# Nanobody replacements against a DUF2703 domain

The surface this nanobody covers is a patch of loops on a DUF2703 domain-containing protein from Chloroflexota, where aromatic side chains lie among charged and polar ones. All structures here are computed, and each effect on binding comes from calculation rather than experiment.

Target sequence: MEVTMVLTELGKKYHDDIRKLLRESLAEAGLPDQPVEETMIRNDEEALPTKCLGSPTIRIDGFDVEYMEREPDERSAGVRYFNTMAGWKPIPEKGMLVRALQRAKERDQGK

Starting binder sequence: QVQLQESGGGLVQAGGSLRLSCAASGNISSSSGMGWYRQAPGKEREFVAAITGDGTTNYADSVKGRFTISRDNAKNTVYLQMNSLKPEDTAVYYCASQSPFYWGQGTQVTVSS

The predicted pose of the binder on its target:
């Protein structure tokens, strides 16, 4: 399993909360020691080669935790907003992350 | 570039209805969510309703059962049907796209008692 995260300078305000949430989500999914490959970018020019959707862009085995296979083509180094029960927020809900991790575990188990 | 153009705002009596429209110009992926926020004088902008690319809807508790969000992907347009309007619904209503994240200029809704 590969877990990657692209963070941006414009999203800096949320970095600590996002890192904590991802570690908590990994622990809840039974993956407390799973490495996360973190990349920091500064601007829209760097968003293209990193395929950044805004901060944070979290992918599991190459699939975005929100969009999965339906990922949009646009790239941004700005703050990313996730769909939540309370509207669009710059930090995803834990449940989104845990479901994405559990789906990836099931794929690795051949289910 | 994406541009969002709201329409349908206005003055209405309490208990009345309005339908807001938001037309998007430019390329917004059908996977991107679209939604509505509002801002009353002296308050922060608050979530009203959103619809995902696959048609799943979310509503703020204060509008559930009264407001309905829908979208027409062929027209790149999102709608907000507002029924049973209350004076508390008075605000500037903003259309928004999720990815990329953009705001419209807003349309005033005023509900008189």

Residues are numbered sequentially along each chain, with no antibody numbering scheme. Each candidate is built on and compared with the incumbent, the best design up to that point.

## 1. S31→G

The binder's S31, in CDR1, rests against the target's Y67 and R70 and hydrogen-bonds to the R70 backbone. Carrying S31→G, the binder is predicted to underperform the incumbent. No reliable pose emerges. Glycine removes the hydroxyl and makes the loop more flexible, and either change could loosen its hold.

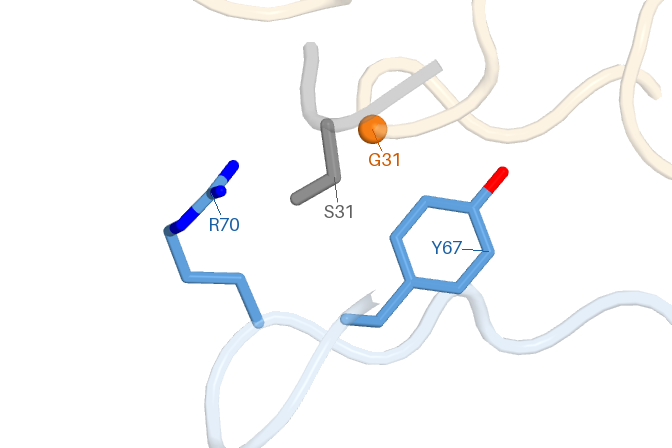
S31→G beside the target's Y67 and R70, with the old side chain gray, the new one orange and target residues blue. The close-ups each come from a single predicted structure, whose polar contacts are dashed; only those that persist from model to model count as bonds in the text.

## 2. S99→F

In CDR3, S99 only grazes the target's Y67 and P72. The S99→F variant is a keeper, predicted to bind better, and becomes the incumbent. The ring lies against the target's L53, P72, E74, R75 and S76. It probably fills space that serine leaves open, burying itself against leucine, proline and the nonpolar parts of the polar residues.

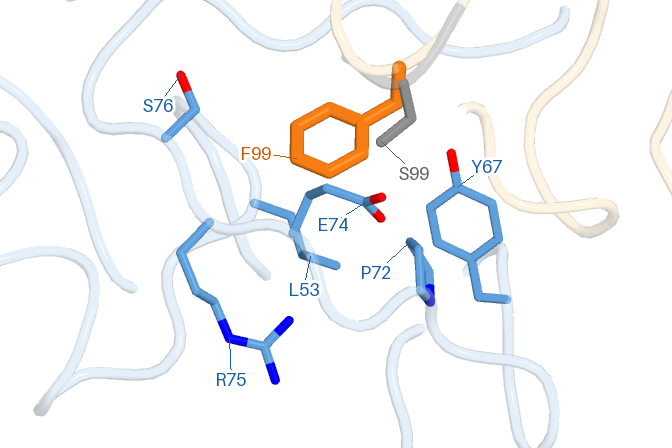
S99→F with the target's L53, Y67, P72, E74, R75 and S76.

## 3. S32→W

S32 in CDR1 makes slight contact with the target's Y67. S32→W is predicted to be strongly unfavorable for binding. The complex has no trustworthy pose, so the cause is uncertain, but an indole may be too large for this spot.

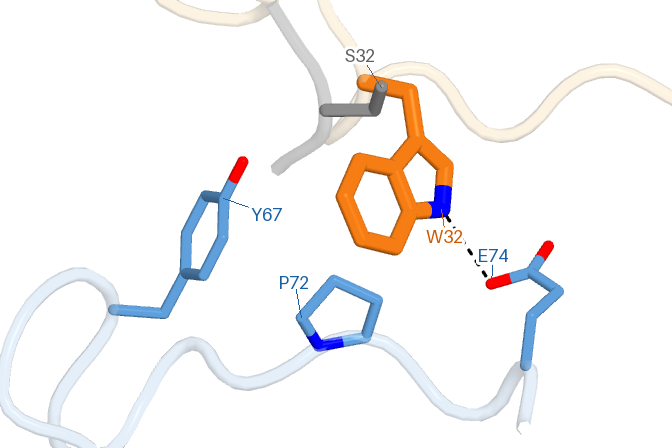
S32→W near the target's Y67, P72 and E74.

## 4. F101→W

F101 in CDR3 sits against the target's Y81 and W88. With F101→W in place, predicted binding falls. The tryptophan keeps the contact with Y81 but not with W88. Its larger, rigid ring system may be harder to accommodate here.

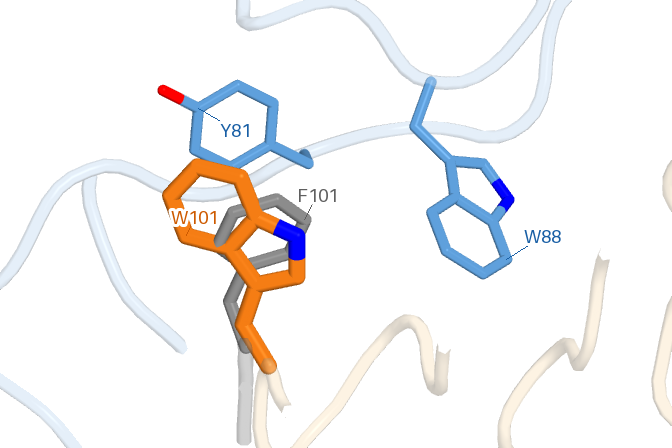
F101→W with the target's Y81 and W88.

## 5. T52→I

T52 in CDR2 leans on the target's N83. For variant T52→I, computed affinity increases relative to the incumbent, and the replacement is carried forward alongside F99. Isoleucine touches the same N83, so the contacts alone do not explain the gain. It keeps threonine's branched shape while trading the hydroxyl for an ethyl group, which may suit a partly buried position.

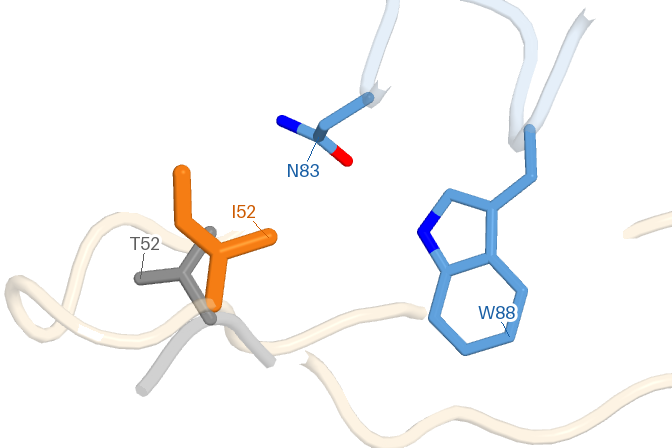
T52→I near the target's N83 and W88.

## 6. S32→W with I52 present

The binder's S32, still just brushing the target's Y67, is replaced again on the new incumbent. Carrying S32→W, this binder is predicted to underperform by a wide margin.

This time there is a pose, with W32 against the target's L53, Y67 and P72. The binder gains hydrogen bonds from S29 to the target's E74 and from Q98 to the target's N83. However, its S31 loses both the Y67 contact and the bond to the R70 backbone, and Q98 loses its bond to the target's E66. The indole seems to make room by displacing neighbors whose interactions are worth more than the new ones.

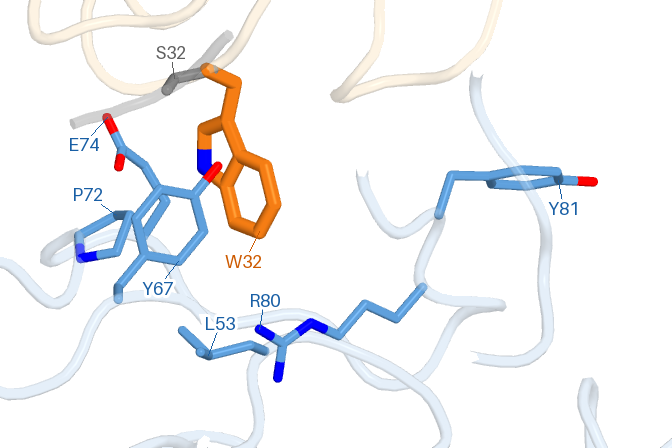
S32→W among the target's L53, Y67, P72, E74, R80 and Y81.

## 7. N58→F

In the incumbent, N58 of CDR2 hydrogen-bonds to the target's N83. The N58→F variant is dropped, as it is predicted to bind far worse. Phenylalanine contacts the target's N83 and M85 but cannot hydrogen-bond through its side chain. The added packing apparently does not pay for the lost polar pairing.

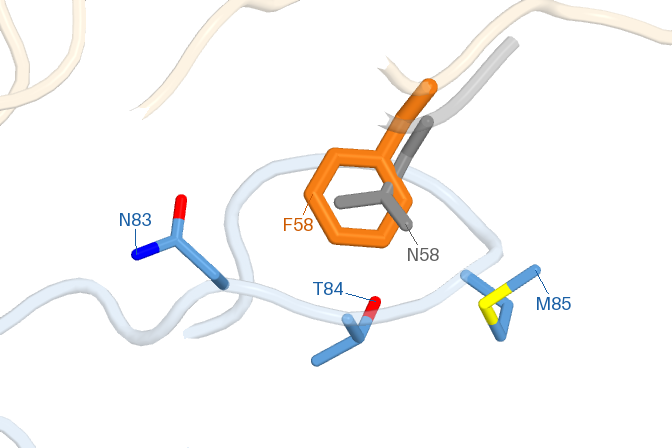
N58→F with the target's N83, T84 and M85.

## 8. Q98→Y

Q98 in CDR3 hydrogen-bonds to the target's E66 and the backbone of Y81, and also lies against W88. Q98→Y is computed to be highly unfavorable for binding, and no dependable pose is found. Glutamine's flexible arm ends in an amide that both donates and accepts hydrogen bonds. A stiff, bulky phenol probably cannot reach the same partners.

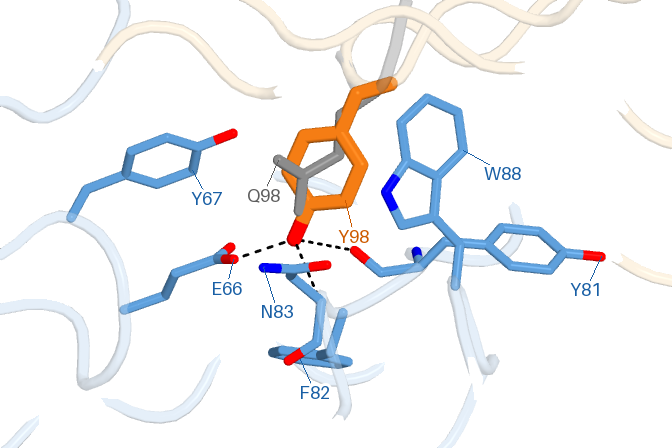
Q98→Y amid the target's E66, Y67, Y81, F82, N83 and W88.

## 9. Q98→P

The same glutamine, linking the target's E66, Y81 and W88, is now exchanged for proline. With Q98→P in place, predicted binding falls steeply. The binder cannot be placed with confidence. Proline has no polar side chain and restricts the backbone, so it may both remove the bonds and reshape CDR3.

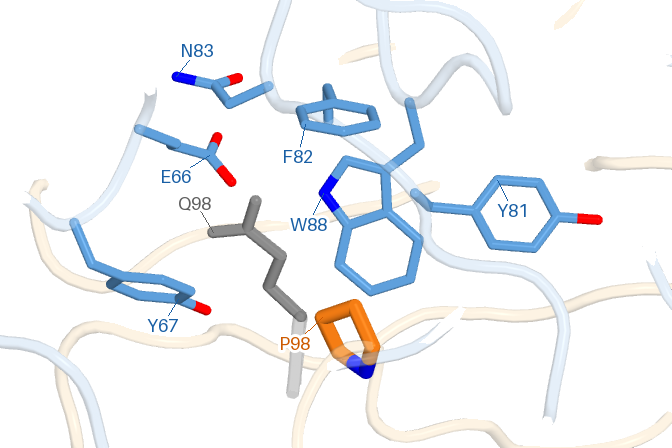
Q98→P amid the target's E66, Y67, Y81, F82, N83 and W88.

## 10. S31→D

The binder's S31 touches the target's Y67 and R70 and bonds to the R70 backbone. For variant S31→D, modelled affinity is greatly decreased relative to the incumbent. Aspartate keeps contact with R70 and forms a salt bridge to it, but the backbone bond and the Y67 contact disappear. An exposed salt bridge often contributes little because water competes for both charges. Together with the glycine result, this suggests that serine's small hydroxyl is what fits here.

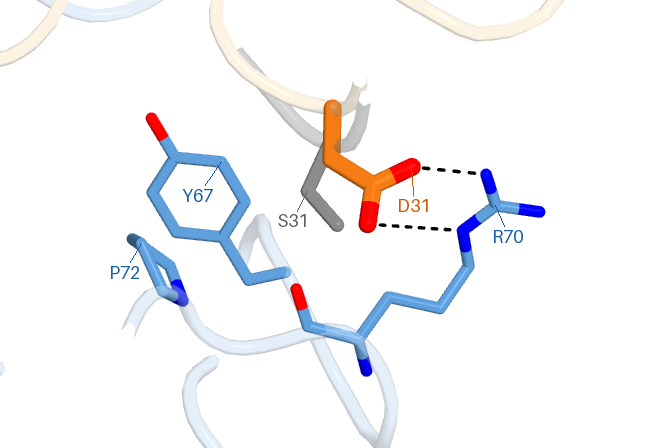
S31→D with the target's Y67, R70 and P72.

## 11. F101→L

The binder's F101 again starts out against the target's Y81 and W88. Carrying F101→L, the binder is predicted to outperform the incumbent, and L101 joins I52 and F99. Leucine contacts only Y81, just as tryptophan does, so the loss of W88 cannot account for the opposite outcomes. Size is a more plausible explanation: a smaller, flexible hydrophobic group may settle against Y81 with less strain.

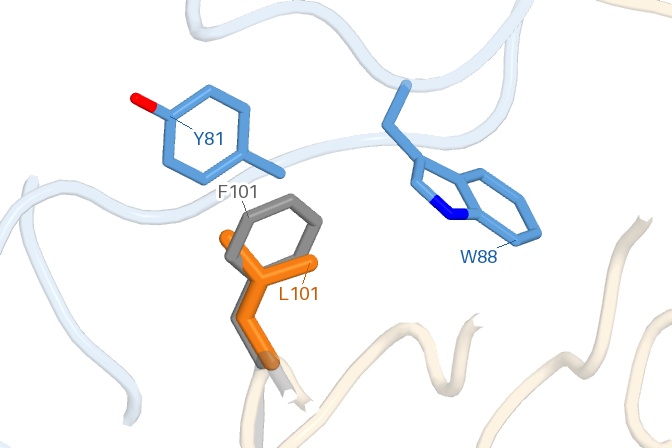
F101→L with the target's Y81 and W88.

## 12. N58→Y

In the present incumbent, N58 hydrogen-bonds to the target's N83 and the T84 backbone, and touches M85. The N58→Y variant is dropped, with much weaker predicted binding. Tyrosine lies along those same residues without bonding to any, although the binder's Q98 gains a hydrogen bond to N83. As with phenylalanine, a ring seems a poor substitute for the compact amide, even with a hydroxyl at its tip.

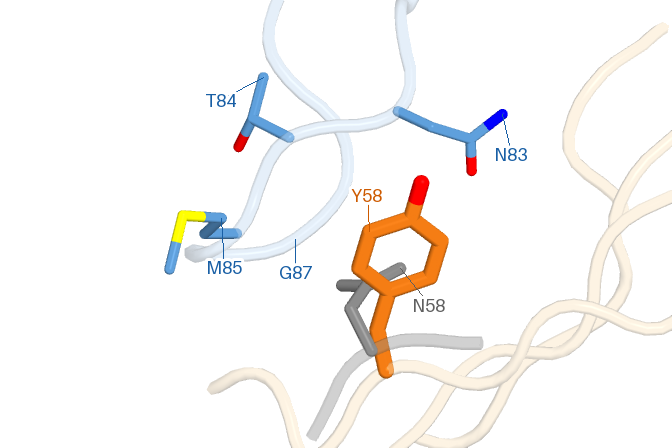
N58→Y with the target's N83, T84, M85 and G87.

## 13. A96→Y

A96, at the base of CDR3, now lightly touches the target's W88. A96→Y is predicted to be very unfavorable for binding. It yields no credible pose. A likely reading is that alanine's small size leaves room for W88, and tyrosine takes that room away.

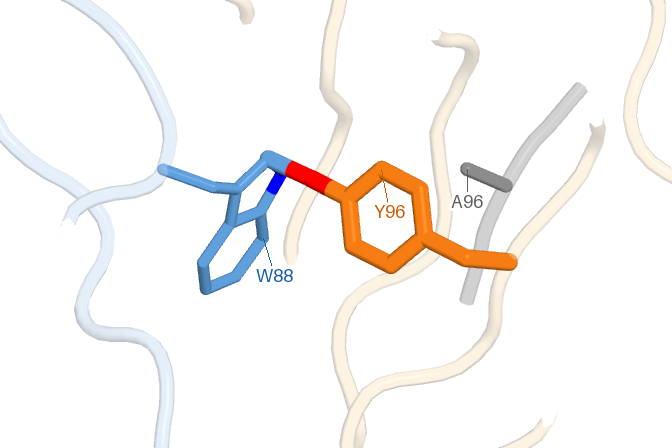
A96→Y beside the target's W88.

## 14. F99→P

The binder's F99 covers the target's L53, P72, E74, R75 and S76. With F99→P in place, computed binding falls sharply, and the pose becomes uncertain. Proline is largely nonpolar but probably too short to span this patch, and it may also bend the loop next to Q98.

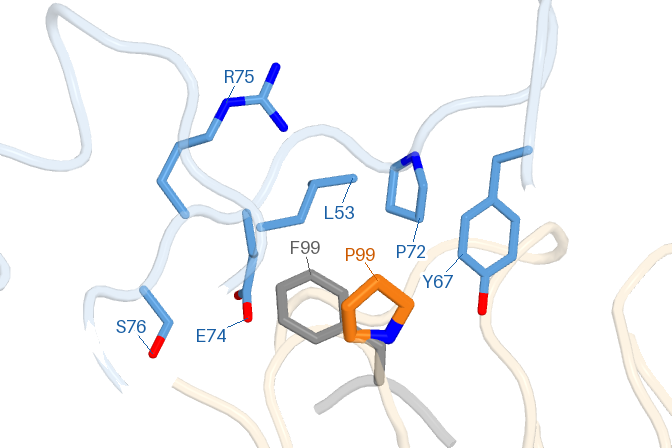
F99→P with the target's L53, Y67, P72, E74, R75 and S76.

## 15. M34→V

M34 in CDR1 has only marginal contact with the target's W88. For variant M34→V, predicted affinity is far below the incumbent's. Valine grazes W88 as well, while the binder's N58 loses its bond to the target's T84 backbone. This methionine usually points into a nanobody's core, so a shorter, branched residue may act indirectly by shifting the loops it supports.

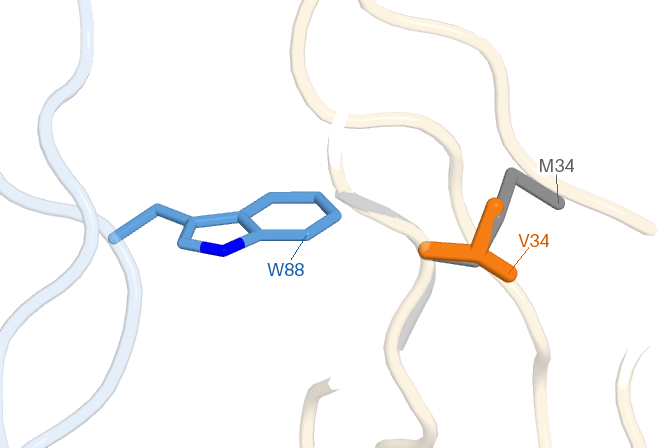
M34→V near the target's W88.

## 16. G35→F

The binder's neighboring G35 also just brushes the target's W88. Carrying G35→F, the binder is expected to fall well short of the incumbent in binding. No convincing pose results. Having no side chain, glycine probably leaves a hollow for the target's indole, which a phenyl ring would block.

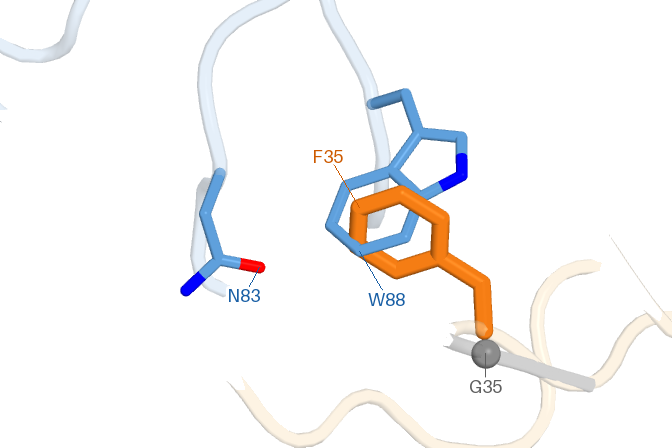
G35→F laid onto the earlier design's pose, with the target's N83 and W88.

## 17. S30→V

S30 in CDR1 has no consistent contact with the target. The S30→V variant is dropped, predicted to bind far more weakly. It has no reliable pose, and the contacts offer no explanation. One possibility is that branched valine changes the loop shape that positions S31.

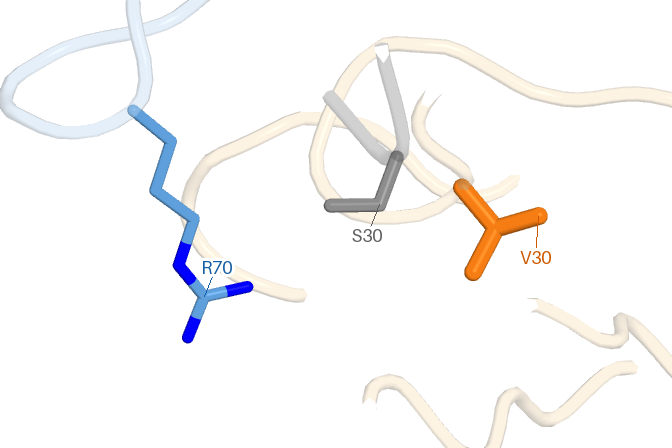
S30→V near the target's R70.

## 18. D54→E

D54 in CDR2 barely reaches the target's R70. D54→E is predicted to be unfavorable for binding. Glutamate keeps the charge but makes no lasting target contact, and the binder's N58 loses its bond to the target's N83. The shorter aspartate may help hold the CDR2 turn in shape.

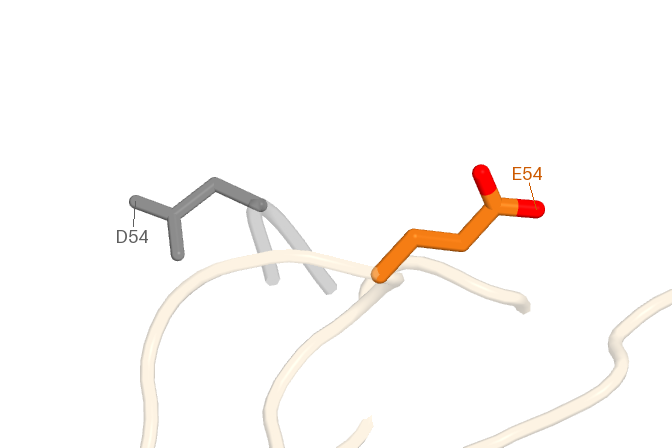
D54→E with the old binder laid onto the new pose, where no target residue is close enough to be drawn.

## 19. Q98→D

The binder's Q98 still bonds to the target's E66 and Y81 backbone while resting on W88. With Q98→D in place, predicted binding falls a long way, and no confident placement is obtained. Aspartate is shorter, lacks the amide's donor group and would bring negative charge near E66. Like tyrosine and proline, it probably cannot reproduce glutamine's bonding.

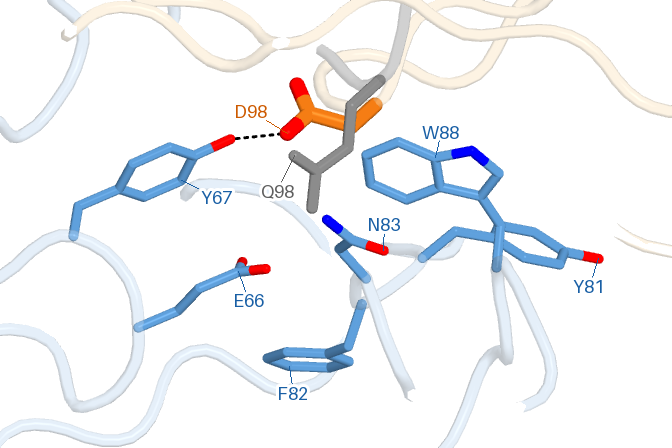
Q98→D amid the target's E66, Y67, Y81, F82, N83 and W88.

## The resulting design

The best design overall is candidate 11, which carries T52→I/S99→F/F101→L. It is predicted to bind far better than the starting nanobody, and its interface is modelled with confidence.

Final binder sequence: QVQLQESGGGLVQAGGSLRLSCAASGNISSSSGMGWYRQAPGKEREFVAAIIGDGTTNYADSVKGRFTISRDNAKNTVYLQMNSLKPEDTAVYYCASQFPLYWGQGTQVTVSS

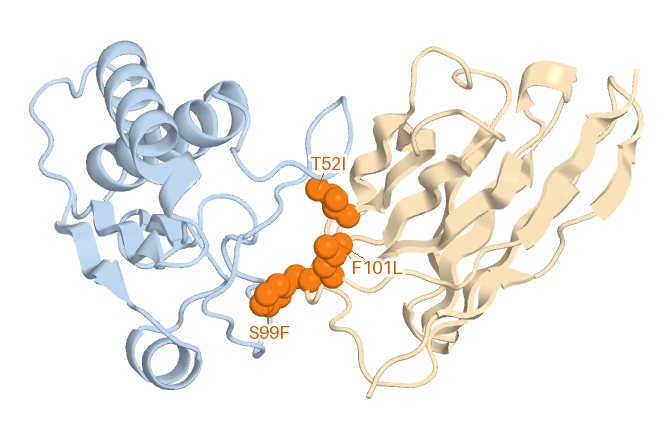
The whole final complex, with the target pale blue, the binder pale orange and side chains that differ from the start as orange spheres.

## What this target wants from a binder

The predictions favor a binder that leaves room for the target's W88. The binder's Y37, A50 and Q98 lie against it, Y37 also bonds to its backbone, and F47 covers the adjacent A86 and G87. Y37, F47 and A50 are never replaced, so their role is inferred from the structure alone. The binder's G35 and A96 appear best kept small.

The favored polar anchors are the binder's S31 for the target's R70 backbone, N58 for N83 and the T84 backbone, and Q98 for E66 and the Y81 backbone. Each seems to need a neutral hydrogen-bonding group of the right length.

Hydrophobic side chains are favored at particular binder positions: phenylalanine at 99 over the target's L53, P72 and E74 to S76, isoleucine at 52 against N83, and leucine rather than an aromatic ring at 101 against Y81.

The predictions argue against large rings at binder positions 32, 35, 58, 96 and 98, proline at 98 or 99, and aspartate at 31 or 98. They also favor keeping S30, M34 and D54, which have little or no target contact but may support the loops that carry the interface.